Engineer: Which surface does this minibinder cover on its target, an LNS2/PITP domain-containing protein from Bacillota?

Target sequence: MYSVLVFIDGTICDQRNRIQFVDTPYFNSEDNILSDLPTGGSLKCMTELSSKYKLIYIGARPDSYVDITRKWLKKVGFPEGEVYLGENQEERMKIVLELKDKNDFIAGIGDRWDDNELHLAIGCKSIILKEWEPNWDTVRKYI

Starting binder: SKVEQERIQAIIKDILEVLSEANLESQDIVKNSGSEEAKENARAAMAIIFIIAMSLEALLPPR

Predicted complex (target, then binder):
Amino acid sequence: MYSVLVFIDGTICDQRNRIQFVDTPYFNSEDNILSDLPTGGSLKCMTELSSKYKLIYIGARPDSYVDITRKWLKKVGFPEGEVYLGENQEERMKIVLELKDKNDFIAGIGDRWDDNELHLAIGCKSIILKEWEPNWDTVRKYI
Amino acid sequence: SKVEQERIQAIIKDILEVLSEANLESQDIVKNSGSEEAKENARAAMAIIFIIAMSLEALLPPR
């Protein structure tokens, strides 16, 4: 079974409701994270992909937030999948290189060209969508 | 102003999305074309797209 790498914040998660807290300890509180909305169309597209592919979620949150991120995915109704978090590109690169040994990635989906670098390193197709406002028909066209 | 910054950022993000689609089309040519000239041009296009995309992304707030 092929795998698809999916970025979280900006790609499937719209955290703009929390922007008012960005410089406070409340930004990553459980209540604020759990109140994030999915980006438009993301739930439907991820559900469609999960019928064919293993989904692996990667994000830029601190790695201590893996459990709350899983709660958010479940609350919204995203398909189950492994969650990996690295606060910076070096950490995320290490994660994906380790995942490459365990997975046959067909594609990566993100919203920043940092994500493209990760996708190239693991040797898969790279789809960069518009942050917060992704067009999921692009994913359907190329995956 | 903050409003003006958001307008510029939205434009940059639109450009980055268009560059992604151009890159995907170029990648398809590299993989599937019977023309070595077309493949070479597509590889060159992908290299240029990457430079432009990373330069534009540097103007966005950090992740």
């Amino acid at each position: 079974m092929y795998s698809v790498l999916v970025f979280i914040d900006g790609t499937i998660c719209d955290q703009r409701n929390r922007i008012q807290f960005v410089d406070t300890p409340y930004f990553n509180s459980e209540d604020n994270i759990l109140s994030d909305l999915p980006t438009g169309g993301s739930l439907k597209c991820m559900t469609e992909l999960s019928s064919k592919y293993k989904l692996i979620y990667i994000g830029a949150r601190p790695d201590s937030y893996v459990d709350i991120t899983r709660k958010w995915l479940k609350k919204v109704g995203f398909p189950e999948g492994e969650v990996y978090l690295g606060e910076n590109q070096e950490e995320r690169m290490k994660i994906v290189l380790e995942l490459k040994d365990k997975n046959d990635f067909i594609a990566g989906i993100g919203d920043r060209w940092d994500d493209n670098e990760l996708h190239l390193a693991i040797g898969c197709k790279s789809i960069i969508l518009k942050e917060w406002e992704p067009n999921w028909d692009t994913v359907r066209k190329y995956i | 102003s903050k409003v003006e910054q958001e307008r510029i950022q939205a434009i940059i993000k639109d450009i980055l999305e268009v560059l992604s689609e151009a890159n995907l089309e170029s990648q398809d040519i590299v993989k599937n074309s019977g023309s070595e000239e077309a493949k070479e041009n597509a590889r060159a296009a992908m290299a240029i797209i990457f430079i432009i995309a990373m330069s534009l992304e540097a103007l966005l707030p950090p992740r």

Analyst: Its two helices cover a patch around target Trp113. The first runs past target Ile127, Ile128, Lys130 and Tyr142, the second lies against Trp113 and its charged neighbours Arg112, Asp114 and Glu117, and the tail reaches target Asp111 and Asp115. Structures and outcomes alike are computed rather than measured, with each replacement's effect inferred from the predicted interface. Each variant is compared with the parent sequence, meaning the best design so far.

Engineer: What does Ala53Phe do in the binder's second helix?

Analyst: The modelled interface deteriorates, so alanine stays. Phenylalanine keeps alanine's contact with target Trp113 and reaches Ile128, but binder Leu16, Asn23 and Ile49 all lose the tryptophan. The large ring probably crowds its neighbours away.

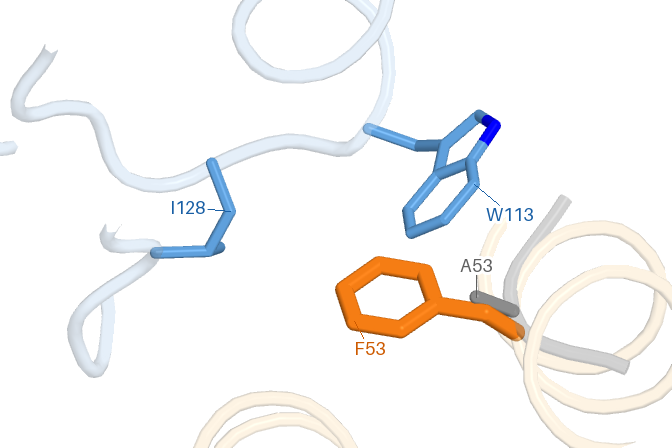
Ala53Phe beside target Trp113 and Ile128, with the old side chain in gray, the new one in orange and target residues in blue. Each close-up shows one of several predicted models, with close polar atoms joined by dashes; some don't hold up in repeat predictions, and the text doesn't count them.

Engineer: And Glu6Lys with Asn41Asp, one in each helix?

Analyst: Predicted binding is essentially unchanged, and neither is kept. Neither position makes a lasting contact with the target before or after, which may be why the altered charges matter little.

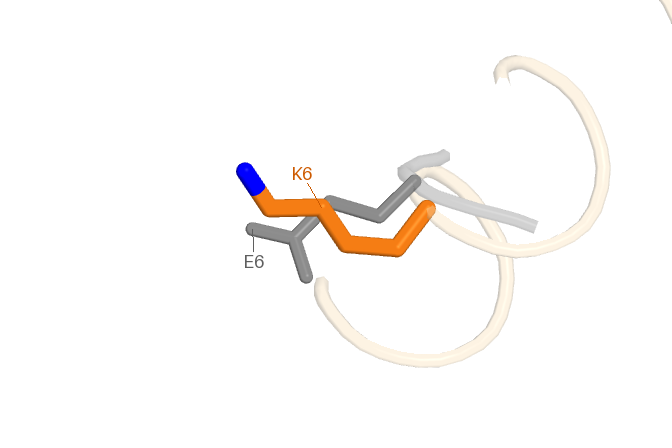
Glu6Lys, with no target residue near enough to draw.

Engineer: What about Met54Lys in the second helix?

Analyst: The modelled interface improves, and Lys54 joins the parent sequence. Methionine simply rests against target Trp113. Lysine preserves that contact and adds salt bridges to target Asp114 and Glu117. Its hydrocarbon stem and positive tip seem well suited to an aromatic ring flanked by acids.

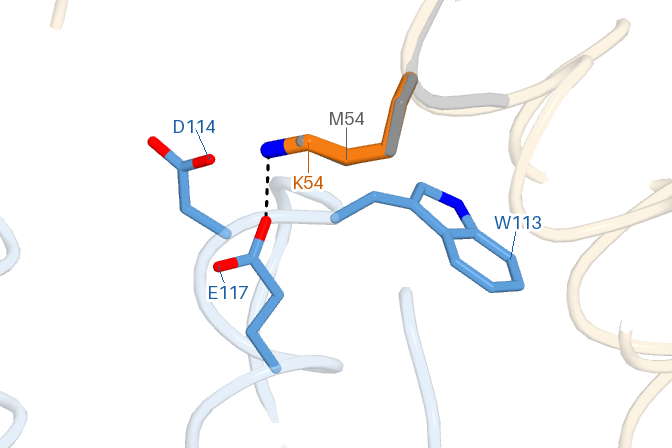
Met54Lys with target Trp113, Asp114 and Glu117.

Engineer: How does Lys13Leu in the first helix fare alongside Glu57Asp in the second?

Analyst: Predicted binding is improved, and both carry forward. Leu13 stays against target Lys130 but gives up lysine's salt bridge to Glu131. Asp57 retains the hydrogen bond to the backbone of target Trp113, while shedding both a backbone bond to Asp114 and a close approach to its negative charge. Elsewhere, binder Glu17 meets target Lys130, and binder Glu21 trades target Thr138 for Lys141 and Tyr142. The shorter acid may ease repulsion, but neither replacement can be credited alone.

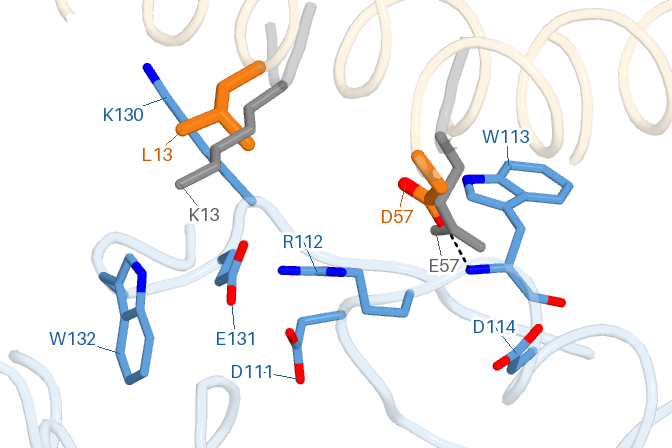
Glu57Asp and Lys13Leu amid target residues including Arg112, Trp113, Asp114, Lys130 and Glu131.

Engineer: What follows from Leu60Ala in the binder's tail?

Analyst: The modelled interface holds steady, and the parent sequence keeps leucine. Leucine leans on target Arg112, whereas alanine hardly reaches it, and binder Arg63 now sits near that like charge. Leucine's packing here appears dispensable.

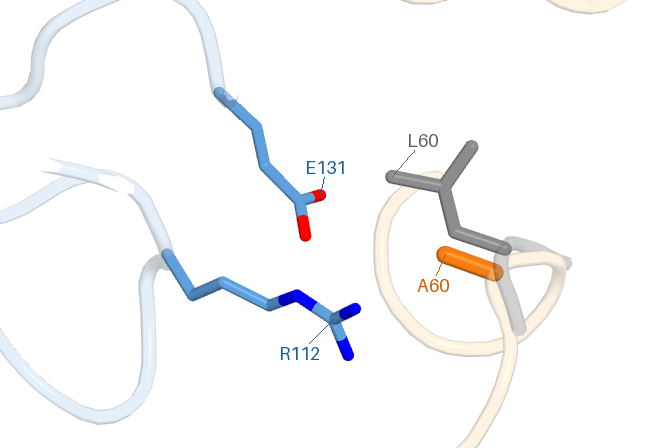
Leu60Ala near target Arg112 and Glu131.

Engineer: And Leu16Lys in the first helix?

Analyst: This variant improves predicted binding and becomes the parent sequence. Leu16 by now only grazes target Trp113, while lysine donates a hydrogen bond to the backbone of target Asp111. That bond plausibly outweighs the cost of having both Lys16 and binder Arg63 close to the positive target Arg112.

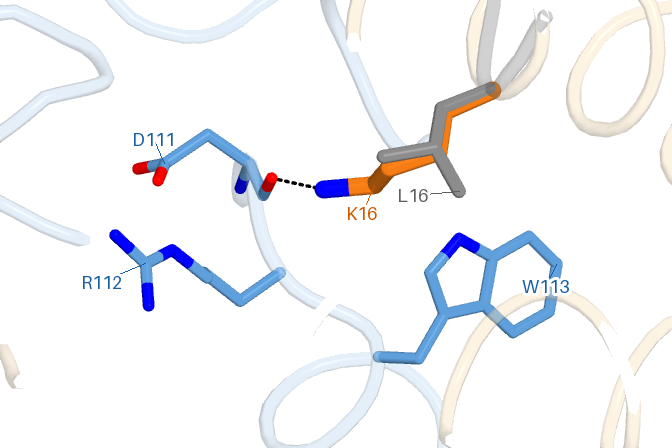
Leu16Lys with target Asp111, Arg112 and Trp113.

Engineer: What does Ile49Tyr do in the second helix?

Analyst: It leaves predicted binding about the same and is not adopted. Isoleucine sits against target Trp113, which tyrosine only brushes, and binder Glu25 loses its contacts with target Tyr142. Those losses do not explain the level outcome.

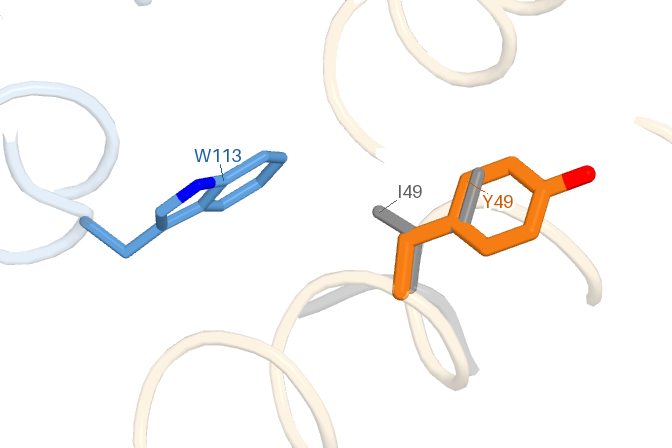
Ile49Tyr beside target Trp113.

Engineer: How about Leu24Tyr in the first helix?

Analyst: Predicted binding is reduced, so leucine remains. It nestles among target Lys125, Ile127 and Tyr142. Tyrosine exchanges Lys125 for Thr138 and hydrogen-bonds to the backbone of target Ile128. However, binder Asp28 loses its salt bridge to Lys125, and binder Glu25 its packing against Tyr142. The bulkier ring seems to disturb more than its new bond repays.

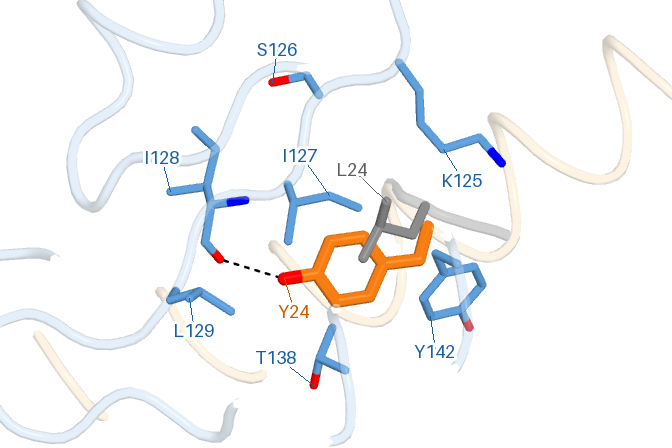
Leu24Tyr among target residues including Lys125, Ile127, Ile128, Thr138 and Tyr142.

Engineer: Back in the second helix, what happens with Ala53Ser?

Analyst: The modelled interface is much the same, and alanine is retained. Serine touches target Trp113 as alanine does. Taken with the phenylalanine variant, this suggests that size matters more here than polarity.

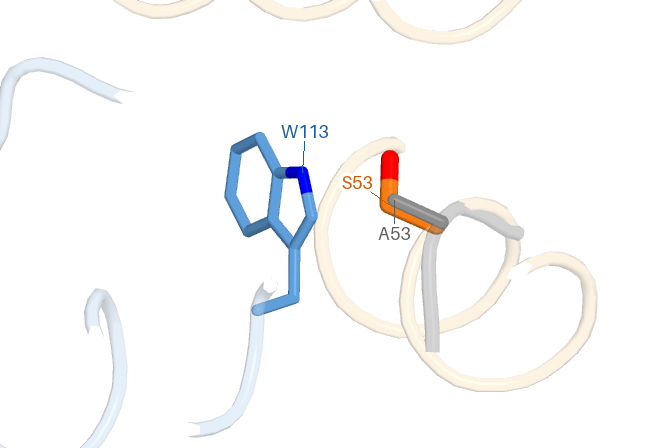
Ala53Ser next to target Trp113.

Engineer: Suppose Leu24Tyr comes with the neighbouring Glu25Lys?

Analyst: The pair reduces predicted binding and is set aside. Tyr24 again swaps target Lys125 for Thr138 and the Ile128 backbone, while Lys25 loses glutamate's hydrogen bond and packing with target Tyr142. Binder Glu17, Ser20 and Gln27 also lose packing along the same helix. Since tyrosine is unfavorable alone, lysine's share is unclear.

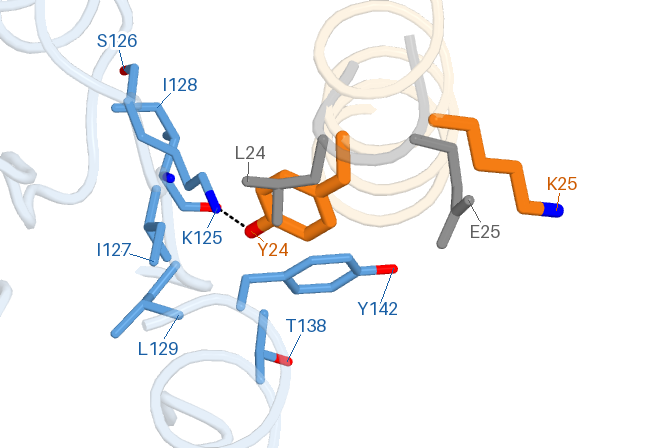
Leu24Tyr and Glu25Lys with target residues including Lys125, Ile128, Thr138 and Tyr142.

Engineer: What about Leu13Ile with Lys54Arg, one on each helix?

Analyst: The modelled interface deteriorates, and neither carries forward. Isoleucine still touches target Lys130. Arginine keeps the salt bridges to target Asp114 and Glu117 but lacks lysine's packing against Trp113. That loss could be responsible, as could isoleucine's weaker preference for helices; this variant cannot separate them.

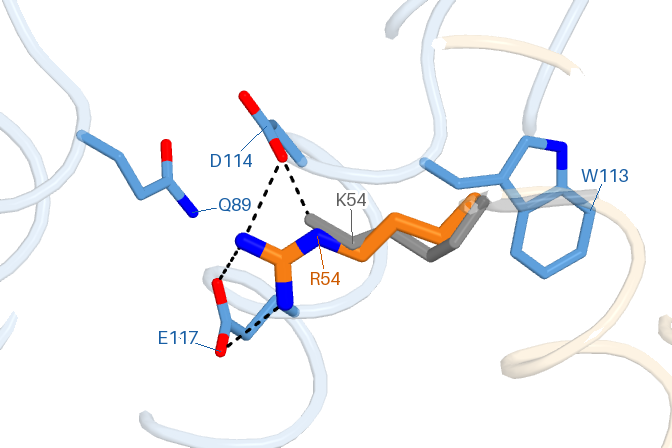
Lys54Arg with target Gln89, Trp113, Asp114 and Glu117.

Engineer: And Leu13Asn by itself?

Analyst: Predicted binding is reduced, leaving Leu13 in place. Asparagine also contacts target Lys130, but binder Glu17, Gln27 and Asp28 lose interactions with target Lys130, Ser126 and Lys125, respectively. Binder Ser20 and Phe50 gain packing, apparently without compensating. Asparagine is polar and a poor helix former, so it may alter how the first helix sits.

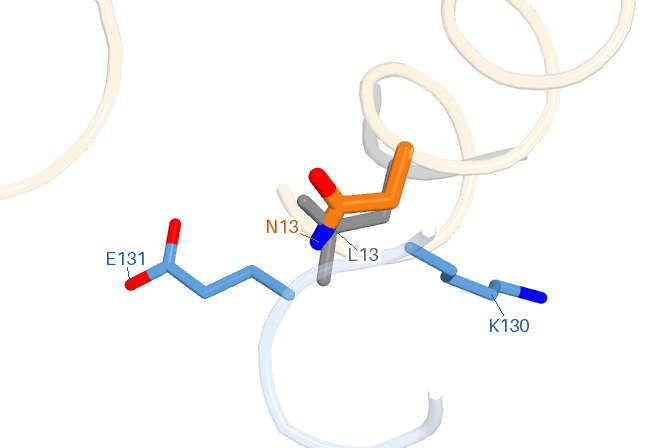
Leu13Asn beside target Lys130 and Glu131.

Engineer: Further along that helix, what does Glu21Gly do?

Analyst: There is little change in predicted binding, and glutamate stays. Glycine forfeits a salt bridge to target Lys141, along with a hydrogen bond and packing with Tyr142. Binder Leu24 and Glu25 lose some packing too. The contacts alone do not account for this tolerance, though polar interactions can contribute little when water competes for them.

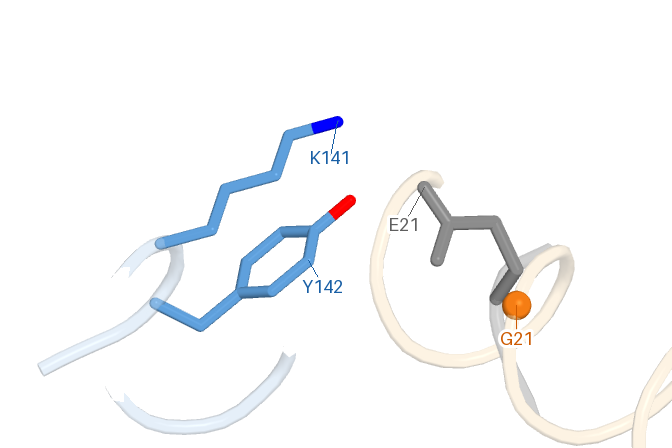
Glu21Gly near target Lys141 and Tyr142.

Engineer: What if Glu21Ser is combined with Asp57Asn in the second helix?

Analyst: The modelled interface deteriorates sharply, and both are dropped. Ser21 loses the bridge to target Lys141 and scarcely reaches Tyr142. Asn57 gives up aspartate's packing against target Arg112 and its bond to the Trp113 backbone, and binder Lys54 slips off that tryptophan. Because glycine is tolerated at position 21, suspicion falls on Asn57, whose neutral amide is a weaker hydrogen-bond acceptor than a carboxylate. No variant isolates it, however.

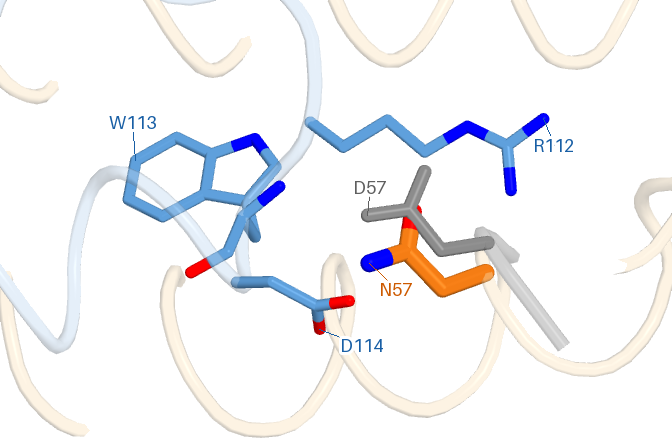
Asp57Asn with target Arg112, Trp113 and Asp114.

Engineer: How does Phe50His fare in the second helix?

Analyst: Predicted binding stays roughly level, so the parent sequence keeps phenylalanine. Both rings lie against target Glu117, and histidine adds a hydrogen bond to it and contact with Trp113. The cost of taking a polar ring out of water may cancel those gains.

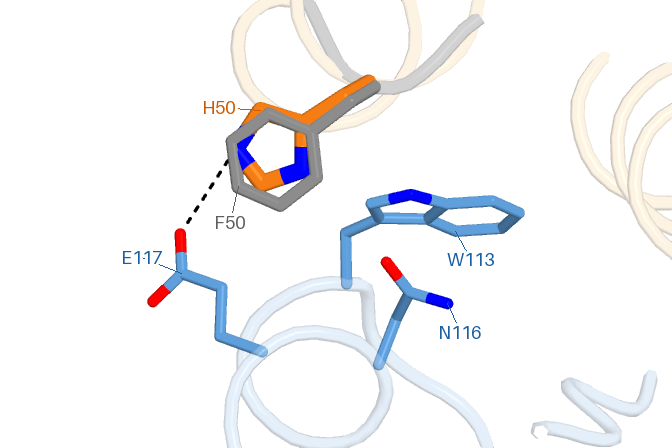
Phe50His beside target Trp113, Asn116 and Glu117.

Engineer: What about Leu24Phe in the first helix with Ile49Gly in the second?

Analyst: Predicted binding is greatly reduced, and neither is kept. Like tyrosine, Phe24 leaves target Lys125 for Thr138, while binder Glu21 and Glu25 lose interactions with target Tyr142. Gly49 abandons isoleucine's contact with target Trp113 and may loosen its helix. Crowding at one site and a gap at the other could both contribute.

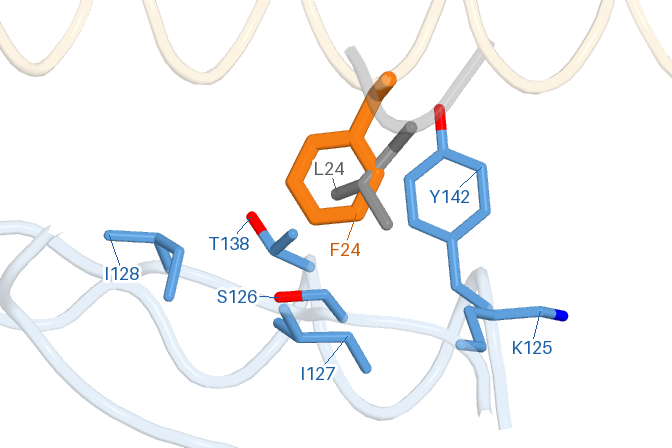
Leu24Phe among target residues including Lys125, Ile127, Thr138 and Tyr142.

Engineer: And Glu25Val in the first helix?

Analyst: The modelled interface is about as good as before, and valine is not adopted. Glutamate packs against target Tyr142 and hydrogen-bonds to it, whereas valine makes only glancing contact. Binder Leu24 also loses target Lys125, so that loss alone probably cannot explain the results with aromatic rings at position 24.

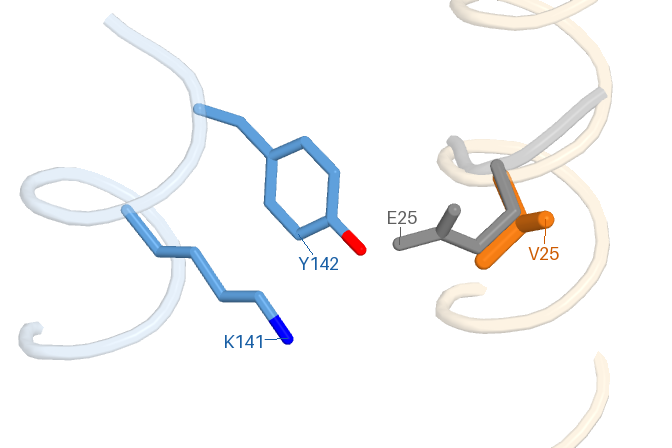
Glu25Val near target Lys141 and Tyr142.

Engineer: Which design comes out best overall?

Analyst: The one carrying Lys13Leu, Leu16Lys, Met54Lys and Glu57Asp. Its predicted binding is greatly improved over the start, and its interface is modelled with confidence.

Final binder: SKVEQERIQAIILDIKEVLSEANLESQDIVKNSGSEEAKENARAAMAIIFIIAKSLDALLPPR

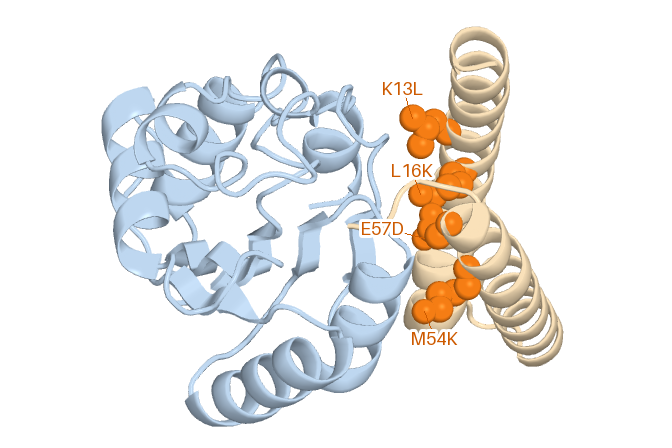
The whole final complex, with the target in pale blue, the binder in pale orange and side chains that differ from the start as orange spheres.

Engineer: So what does this target want from a binder?

Analyst: The predictions favor close packing around target Trp113, with polar partners for the groups beside it. The clearest gains come from lysine at binder position 54, which touches the ring and pairs with target Asp114 and Glu117, and lysine at binder position 16, which reaches the backbone of target Asp111. Aspartate at binder position 57 appears to suit the Trp113 backbone, although that evidence comes entirely from paired replacements.

Along the first helix, the predictions favor leucine at position 13, against target Lys130, and at position 24, against target Ile127 and Tyr142. On the second, position 53 suits something small, such as alanine or serine. Binder positions 21, 25, 49, 50 and 60 each tolerate the single replacement tried there, so a contact gained or lost need not shift predicted binding.

The predictions argue against aromatic bulk at positions 24 and 53 and asparagine at 13. With less certainty, since each comes with another replacement, they also discourage isoleucine at 13, glycine at 49, arginine at 54 and asparagine at 57.